# Reading an antibody interface with AcpXL, mutation by mutation

The target was the acyl carrier protein AcpXL from Pseudomonadota: MSTTFDKVAKIIADTSEIDIDTITPESHTIDDLGIDSLDFLDIVFAIDKEFGIKVPLEKWTQEVNDGKASTDDYFVMKNLCAKIDALVAAKTA

The starting binder was an antibody Fv: VH: QVQLVQSGAEVKKPGASVKVSCKASGYTFTNHRINWMRQAPGQGLEWMGWINPKNGETTYADKFQGRVTFTLDTSISTAYMELSRLRSDDTAVYYCARVSPSDFAFHYWGQGTLVTVSS VL: DVVMTQSPLSLPVTLGQPASISCRSSQSVVGFLFFIQLHWYLQKPGQSPQLLIYLAANRASGVPDRFSGSGSGTDFTLKISRVEAEDVGVYYCMQYSLGLYTFGQGTKLEIK

Predicted starting complex, target first:
């Protein structure tokens, strides 16, 4: 049974042609893995499909612009996966 | 730890060229653009352009288009800025900086390289 | 081309008092994914610039919480709640749009 991390890591590796073995829970998807902004959108779309959710990009971005969250909350793998898990849990409530 | 170390000060005559190096360490060199700025004595910061070490793509500010060239030696994690046809008003401290592609801000700067252009 | 205009250009401040620096862009600096591409740098005397605030309101690593950034659209503000001697230097705002960066003119903060 694949974890959220395993699924997201595969999406990133497939979308960005990154060696999946270099992806860790501590990886910064942009700064460490070198994912560009356009690839990030494709990754989000693939996450939406894989988990049956809608990642609220505008809301997440607004929190960063307001200083209420950091980009690490969304770009570091373990934090991204925690956010995805929360969205999955909320979709049936 | 991320570090950018620039080459030493240069004194040049008008009409010459100068090549400033920026050696990067502490990160994967190809994952981050290198930006170049300059600052004339008593003046503000001026952006000159960037180079993407992943693919060699460059962008130059209009003011420097045709006079500046950015190059790389990825085997030693080093970026170069060459400015040609120097004028006395090119006297400035030149900086390299590593951009964060997640926010496009310059989190790490080199120490600066003074280039003096005088007769 | 995006023009960045800072105000004031010279800012004498008494130690312990607040300071505020304005930065206005000639057009919106909301970029990819709706991030506000507006950043602030401090250049202390004799030093390289250092990142102070990124994405309008986020303090860079090691930056004291007396520094705050805010703003939206074309109007942005950097505030220092209590100025200390180490805050002396020139403050620059910077925008990023479509591959191009622009700095403001700089604001020189001095202790009077």

The site was mostly helical, combining hydrophobic target residues (Ile30, Leu38, Phe40, Leu41, Val64, Phe75) with polar ones (Asp31, Asp32, Ser37, Thr61, Asn65). At the start, the VH loops gathered around target Asp31, CDR-L1 stretched from target Ser37 to Asn65, and CDR-L2 met target Val64. Numbering runs sequentially along each chain and follows no antibody scheme.

Every structure and outcome here came from a computational prediction, and none was measured at the bench. Each round modified the best design so far, called the template.

## Round 1: VH Asn31Leu and VL Phe34Gly

VH Asn31 hydrogen-bonded to the backbone of target Asp32 and rested on target Gly34. VL Phe34 lay against target Glu58, its backbone bonded to target Asn65. The double mutant scored far above the start and became the template.

VH Leu31 only grazed the target, VL Gly34 kept the backbone bond, and VH Ser102 gained a hydrogen bond to target Asp31. The ring at VL 34 was apparently dispensable, although neither mutation could be credited alone.

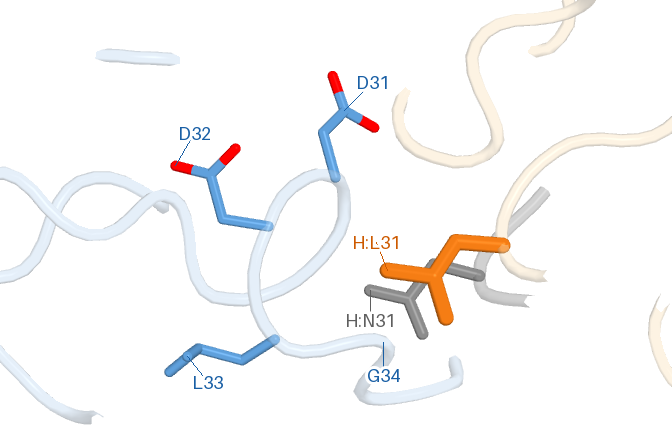
VH Asn31Leu is shown near target Asp31, Asp32 and Gly34, with the old side chain gray, the new one orange and target residues blue. The close-ups each come from a single predicted structure, whose polar contacts are dashed; the discussion ignores those that don't recur across predictions.

## Round 2: VL Leu33Arg

VL Leu33, in CDR-L1, sat against target Leu41 and made a backbone hydrogen bond to target Thr61. Arginine was predicted to be very harmful, and the template stood.

The antibody could no longer be placed reliably. A long, charged side chain probably suited this hydrophobic patch poorly.

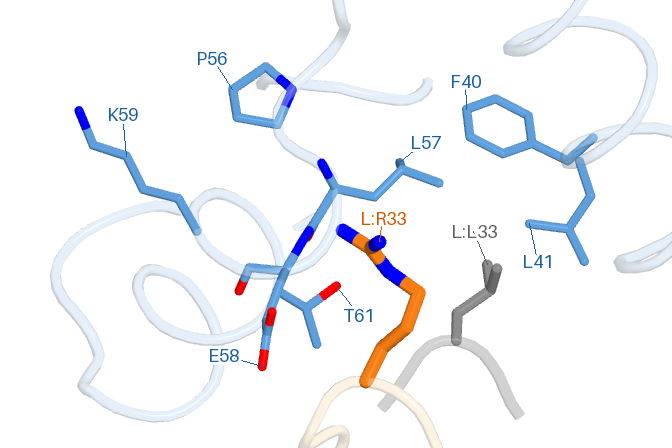
VL Leu33Arg is overlaid on the template's pose near target Phe40, Leu41 and Thr61.

## Round 3: VH Arg33Pro

VH Arg33, in CDR-H1, had no consistent contact with the target. The proline variant was superior by the score and was carried forward.

Proline made no lasting contact either, while VH Ser100 lost its hydrogen bond to target Asp31 and VH Pro101 eased off target Ile30. These contacts did not explain the gain, though proline may have restrained the loop.

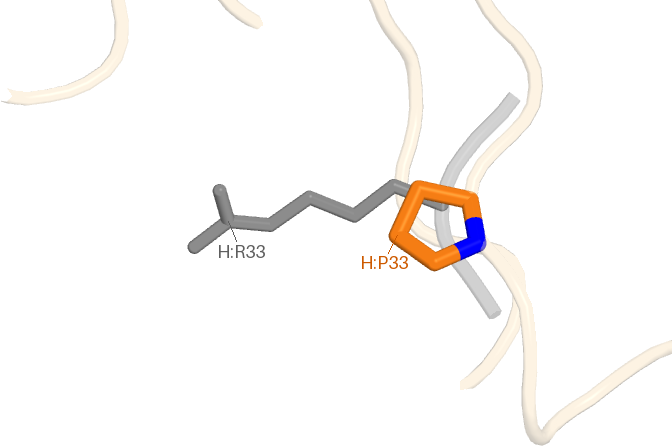
VH Arg33Pro is shown with no target residue near enough to draw.

## Round 4: VH Pro101Leu and VL Ala56Val

VH Pro101 brushed target Ile30 and Asp31, and VL Ala56 brushed target Asn65. The pair scored below the template and was dropped.

Neither larger side chain made firmer contact. VH Ser100 regained its hydrogen bond to target Asp31, but VH Ser102 lost its bonds there, and VL Leu33 left target Ser37. Removing proline may have changed how CDR-H3 presented Ser102.

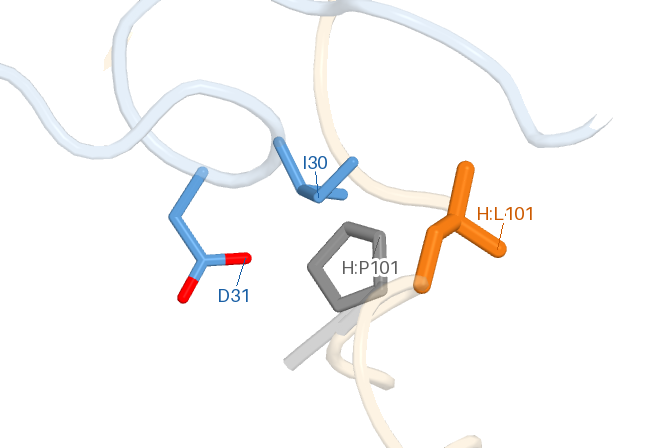
VH Pro101Leu is shown beside target Ile30 and Asp31.

## Round 5: VH Ser102Gly and VL Phe32Tyr

VH Ser102 nestled against target Ile30 and Phe75, bonding to Asp31 through both backbone and side chain. VL Phe32 covered target Ser37, Leu38 and Leu41. The variant was predicted to bind worse and was set aside.

VH Gly102 lost the bonds and most of the packing, and VL Tyr32 lost target Ser37. A restored bond from VH Ser100 to target Asp31 apparently did not compensate.

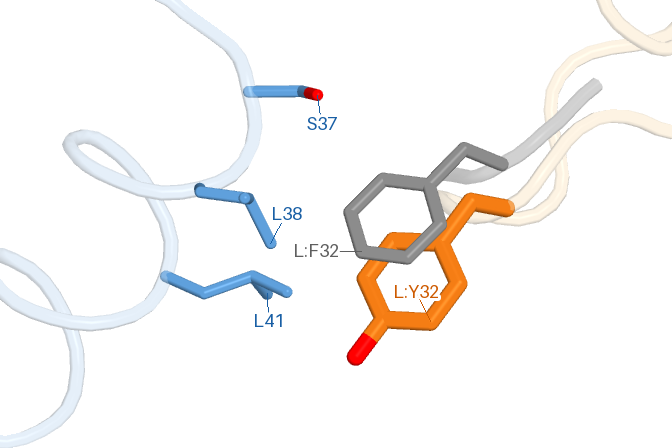
VL Phe32Tyr is shown with target Ser37, Leu38 and Leu41.

## Round 6: VH Ser102Tyr and VL Ile36Leu

VH Ser102 held target Asp31, while VL Ile36 touched target Asn65 and bonded to it through the backbone. The variant was far inferior by the score, leaving the template unchanged.

No dependable pose emerged. Tyrosine may have been too bulky for the serine's niche, although the leucine could also have contributed.

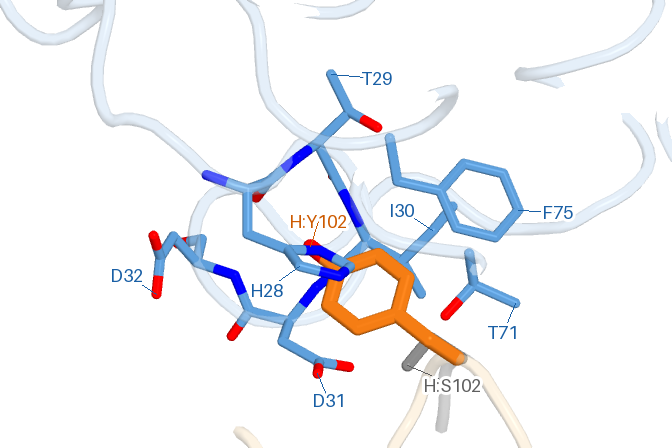
VH Ser102Tyr is overlaid on the template's pose near target Ile30, Asp31 and Phe75.

## Round 7: VL Phe32Ile

The VL Phe32 ring lay along the target helix bearing Ser37, Leu38 and Leu41. With isoleucine as the only change, the design scored far below the template and was not kept.

Its placement was too uncertain for contacts to explain why. Preserving hydrophobic character was evidently not enough in this sequence.

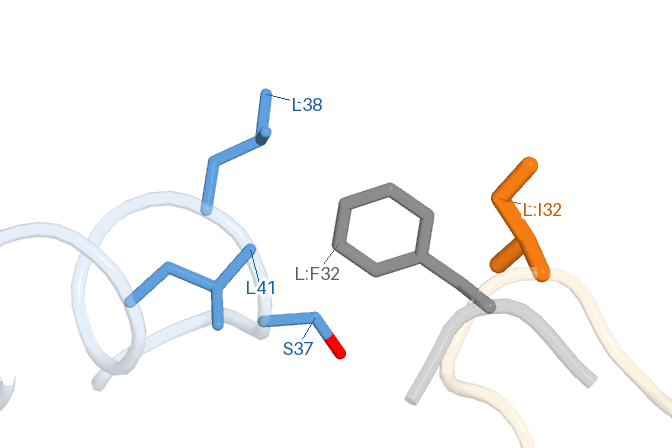
VL Phe32Ile is overlaid on the template's pose beside target Ser37, Leu38 and Leu41.

## Round 8: VH Pro101Tyr and VH Ser102Trp

These CDR-H3 neighbors faced target Ile30 and Asp31, the proline loosely and the serine closely. The mutations were predicted to destabilize the complex greatly and were discarded.

The prediction settled on no trustworthy arrangement. The large rings probably crowded the site, and tryptophan also removed the hydroxyl that had bonded to target Asp31.

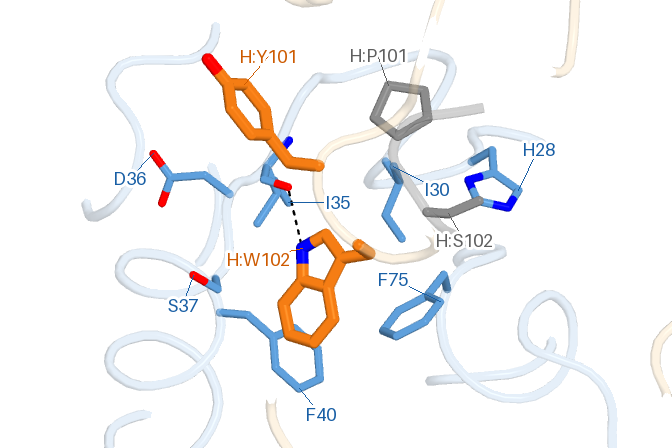
VH Pro101Tyr and Ser102Trp are shown with target His28, Ile30, Phe40 and Phe75.

## Round 9: VH Ser102Arg and VL Phe32Met

VH Ser102 bonded to target Asp31, and VL Phe32 leaned on target Ser37, Leu38 and Leu41. This combination was predicted to bind far worse, so the template stayed.

No reliable pose was found. Arginine can pair with aspartate, but here its size may have outweighed the attraction. The methionine's share could not be separated.

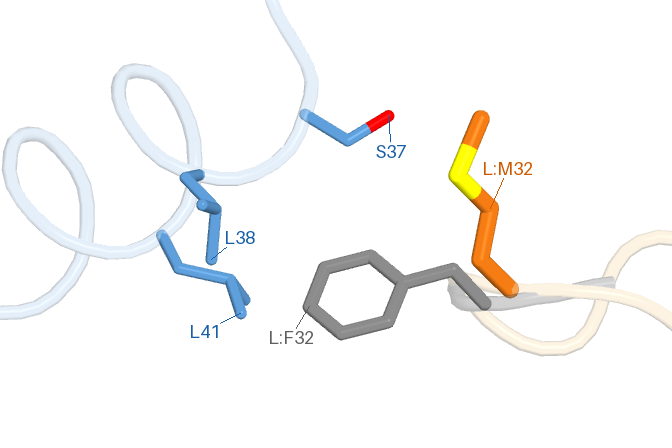
VL Phe32Met is overlaid on the template's pose near target Ser37, Leu38 and Leu41.

## Round 10: VL Phe32His and VL Asn58Ile

VL Phe32 touched target Ser37, Leu38 and Leu41, and VL Asn58, in CDR-L2, hydrogen-bonded to the backbone of target Val64. The variant was inferior by the score and was not adopted.

VL His32 bonded to target Ser37 but gave up the leucines. VL Ile58 traded the hydrogen bond for packing against target Val64 and Ser70, while VL Leu55 lost its contact with Val64. The new contacts seemed to be worth less than the old.

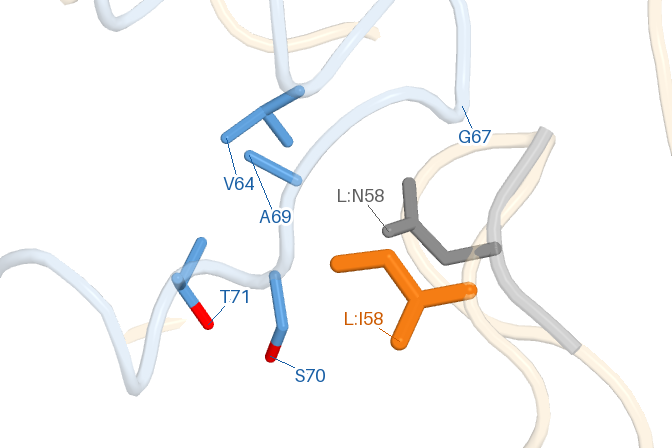
VL Asn58Ile is shown with target Val64, Ser70 and Thr71.

## Round 11: VL Ala57His and VL Asn58Leu

VL Ala57 skimmed target Asn65, Asp66 and Gly67, beside the bond from VL Asn58 to target Val64. The pair was predicted to be very harmful and went no further.

VL His57 reached target Gly67 and VL Leu58 reached target Ser70, but target Val64 lost both its hydrogen bond and its contact with VL Leu55. Leucine's side chain cannot donate such a bond, which plausibly loosened CDR-L2.

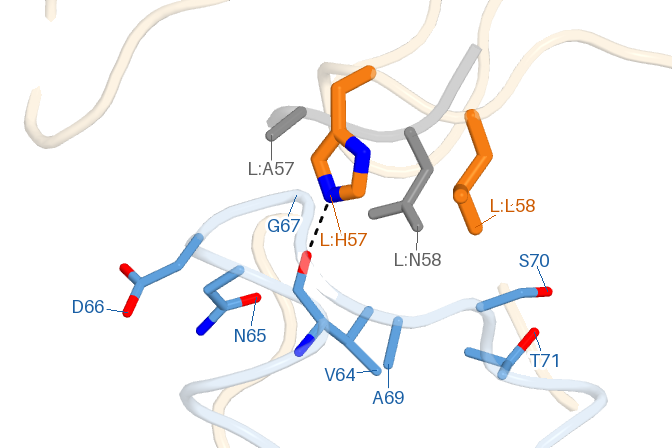
VL Ala57His and Asn58Leu are shown near target Val64, Gly67 and Ser70.

## Round 12: VL Phe32Ser and VL Asn58Asp

VL Phe32 covered the patch around target Leu38, and VL Asn58 bonded to the target Val64 backbone. The variant scored far below the template, which was retained.

The pose shifted, leaving both new residues in only glancing contact. Serine offers little hydrophobic surface and aspartate lacks asparagine's amide donor, so either could have been responsible.

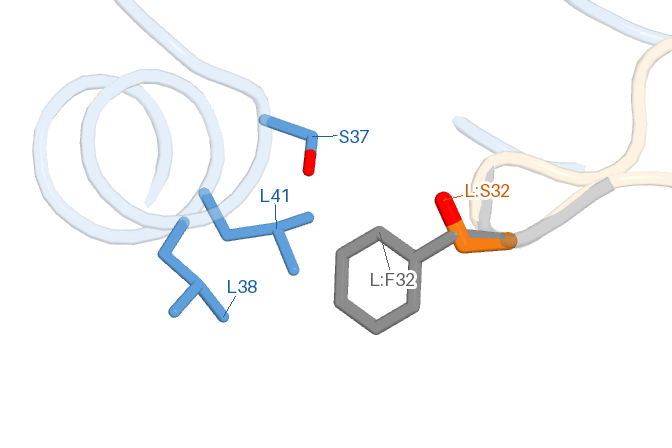
VL Phe32Ser is shown beside target Ser37, Leu38 and Leu41.

## Round 13: VL Leu33Ile and VL Leu55Thr

VL Leu33 pressed against target Ser37 and Leu41, and VL Leu55 against target Val64. The mutant was predicted to bind much worse and was dropped.

The antibody moved. VL Thr55 still met target Val64, but VL Ile33 only grazed target Leu41 and Thr61, and VL Phe32 lost target Leu38. Both new side chains branch closer to the backbone, which may have spoiled the fit.

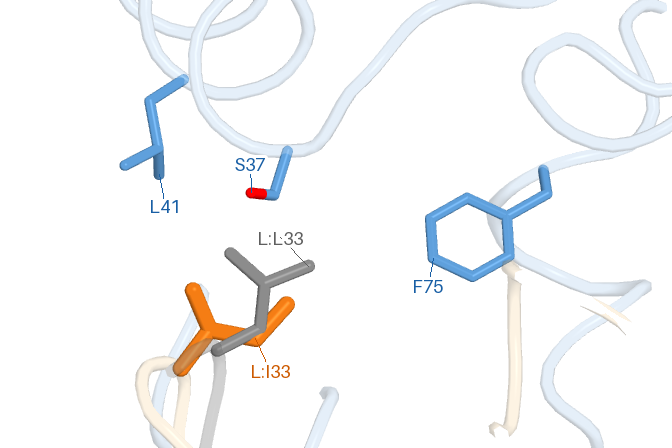
VL Leu33Ile is shown with target Ser37, Leu41 and Phe75.

## Round 14: VH Ser100Leu and VL Phe35Arg

VH Ser100 lightly touched target Asp31, whereas VL Phe35 sat among target Thr61, Val64, Thr71 and Phe75. The changes were predicted to destabilize the complex severely, and the template stood.

The pose was unresolved. Putting a charge into the ring's largely nonpolar seat was a likely cause, though it was not tested alone.

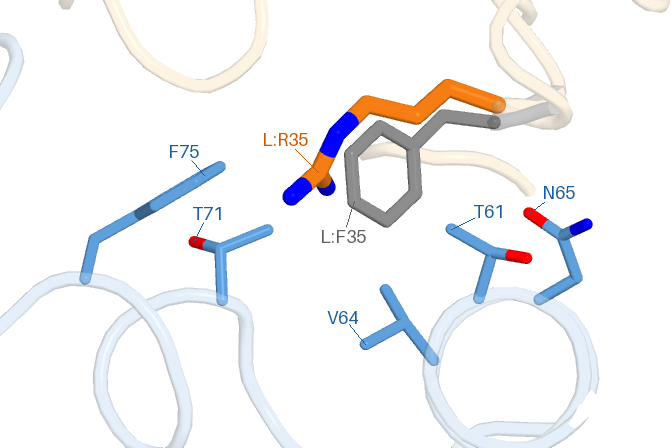
VL Phe35Arg is overlaid on the template's pose among target Thr61, Val64, Thr71 and Phe75.

## Round 15: VL Phe35Tyr and VL Ala57Tyr

VL Phe35 occupied its seat by target Val64 and Phe75, and VL Ala57 skirted target Asn65 to Gly67. The double mutant was far inferior by the score and was set aside.

It could not be positioned with any certainty. The seat may have lacked room for a hydroxyl, or a ring at VL 57 may have been too large.

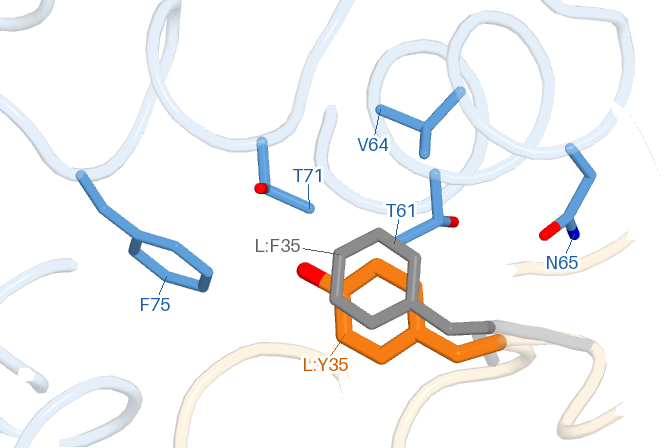
VL Phe35Tyr is overlaid on the template's pose among target Thr61, Val64, Thr71 and Phe75.

## Round 16: VL Phe32Ile and VL Leu98Gln

VL Phe32 lay on target Ser37, Leu38 and Leu41, while VL Leu98, in CDR-L3, had no regular target contact. The pair was predicted to be helpful, and the variant became the template.

VL Ile32 kept target Ser37 and Leu38, and VL Leu33 gained packing against target Phe40 and Phe75. Phe32Ile alone had scored far below the same template in round 7, so Leu98Gln made the difference in this pairing. Gln98 made no steady contact with the target, suggesting an indirect effect.

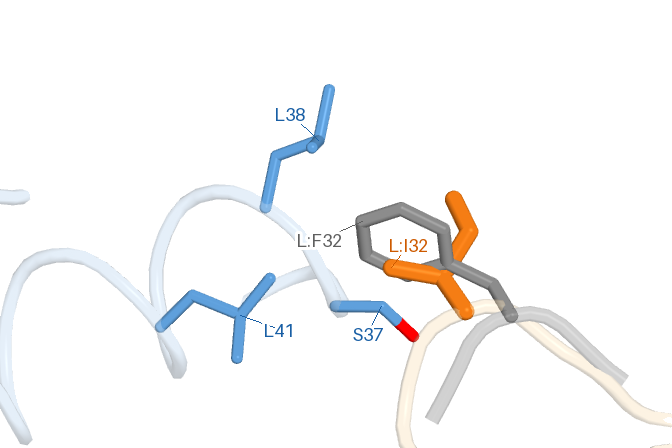
VL Phe32Ile is shown with target Ser37, Leu38 and Leu41.

## Round 17: VH Asp103Thr and VL Gly34Asp

VH Asp103 had no persistent target contact, and VL Gly34 bonded through its backbone to target Asn65. The variant scored below the new template and was not kept.

VH Thr103 brushed target Thr71 and VL Asp34 preserved the bond, but VL Leu33 lost target Phe40 and Phe75. Replacing the adjacent glycine may have nudged that leucine out of place.

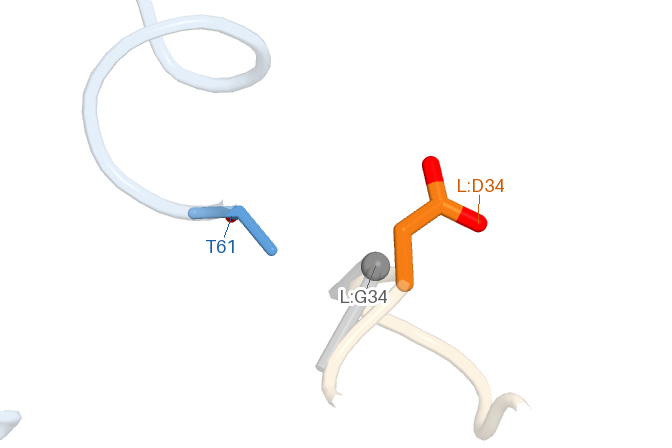
VL Gly34Asp is shown near target Thr61.

## Round 18: VH Ser102Phe

VH Ser102 still fitted against target Ile30 and Phe75 and bonded to Asp31. Phenylalanine was predicted to be very harmful and was rejected.

No credible pose remained. This single mutation supported the inference that the position needed a small, hydrogen-bonding residue despite its hydrophobic neighbors.

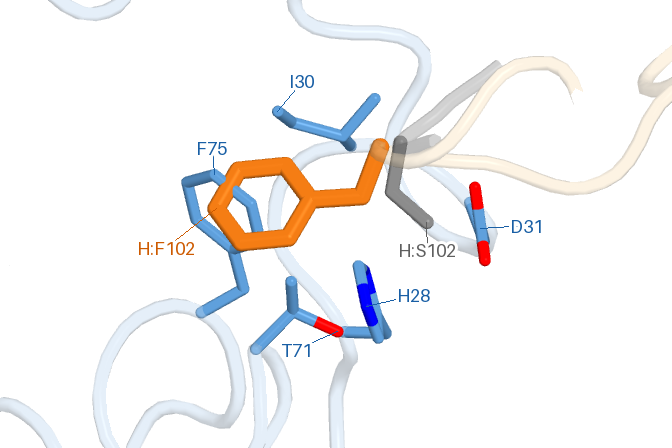
VH Ser102Phe is overlaid on the template's pose near target Ile30, Asp31 and Phe75.

## The top-ranked design

The round 16 variant ranked highest: VH: QVQLVQSGAEVKKPGASVKVSCKASGYTFTLHPINWMRQAPGQGLEWMGWINPKNGETTYADKFQGRVTFTLDTSISTAYMELSRLRSDDTAVYYCARVSPSDFAFHYWGQGTLVTVSS VL: DVVMTQSPLSLPVTLGQPASISCRSSQSVVGILGFIQLHWYLQKPGQSPQLLIYLAANRASGVPDRFSGSGSGTDFTLKISRVEAEDVGVYYCMQYSQGLYTFGQGTKLEIK

It carried VH Asn31Leu and Arg33Pro with VL Phe32Ile, Phe34Gly and Leu98Gln. It scored far above the start, and its interface was predicted with confidence.

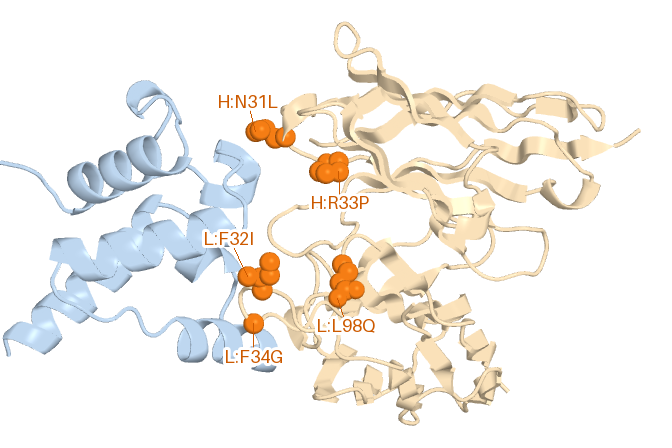
The final complex is shown with the target pale blue, the binder pale orange and side chains that differ from the start as orange spheres.

## What AcpXL wanted from a binder

The predictions favored closely fitted hydrophobic residues in CDR-L1: VL Leu33 against target Phe40, Leu41 and Phe75, and VL Phe35 among target Thr61, Val64, Thr71 and Phe75. VL 32 suited phenylalanine, or isoleucine when accompanied by VL Gln98. Glycine sufficed at VL 34, which, like VL Ile36, bonded to target Asn65 through its backbone.

They also favored specific polar anchors. A small serine at VH 102 held target Asp31 alongside VH His32, and the amide of VL Asn58 held the backbone of target Val64, with VL Leu55 packed against that same residue.

Lower-ranked designs put bulk or glycine at VH 102, arginine at VL 33 or 35, or a side chain without a hydrogen-bond donor at VL 58. Many of these came in pairs, so the firmest predicted warnings were against a large ring at VH 102 and a positive charge at VL 33.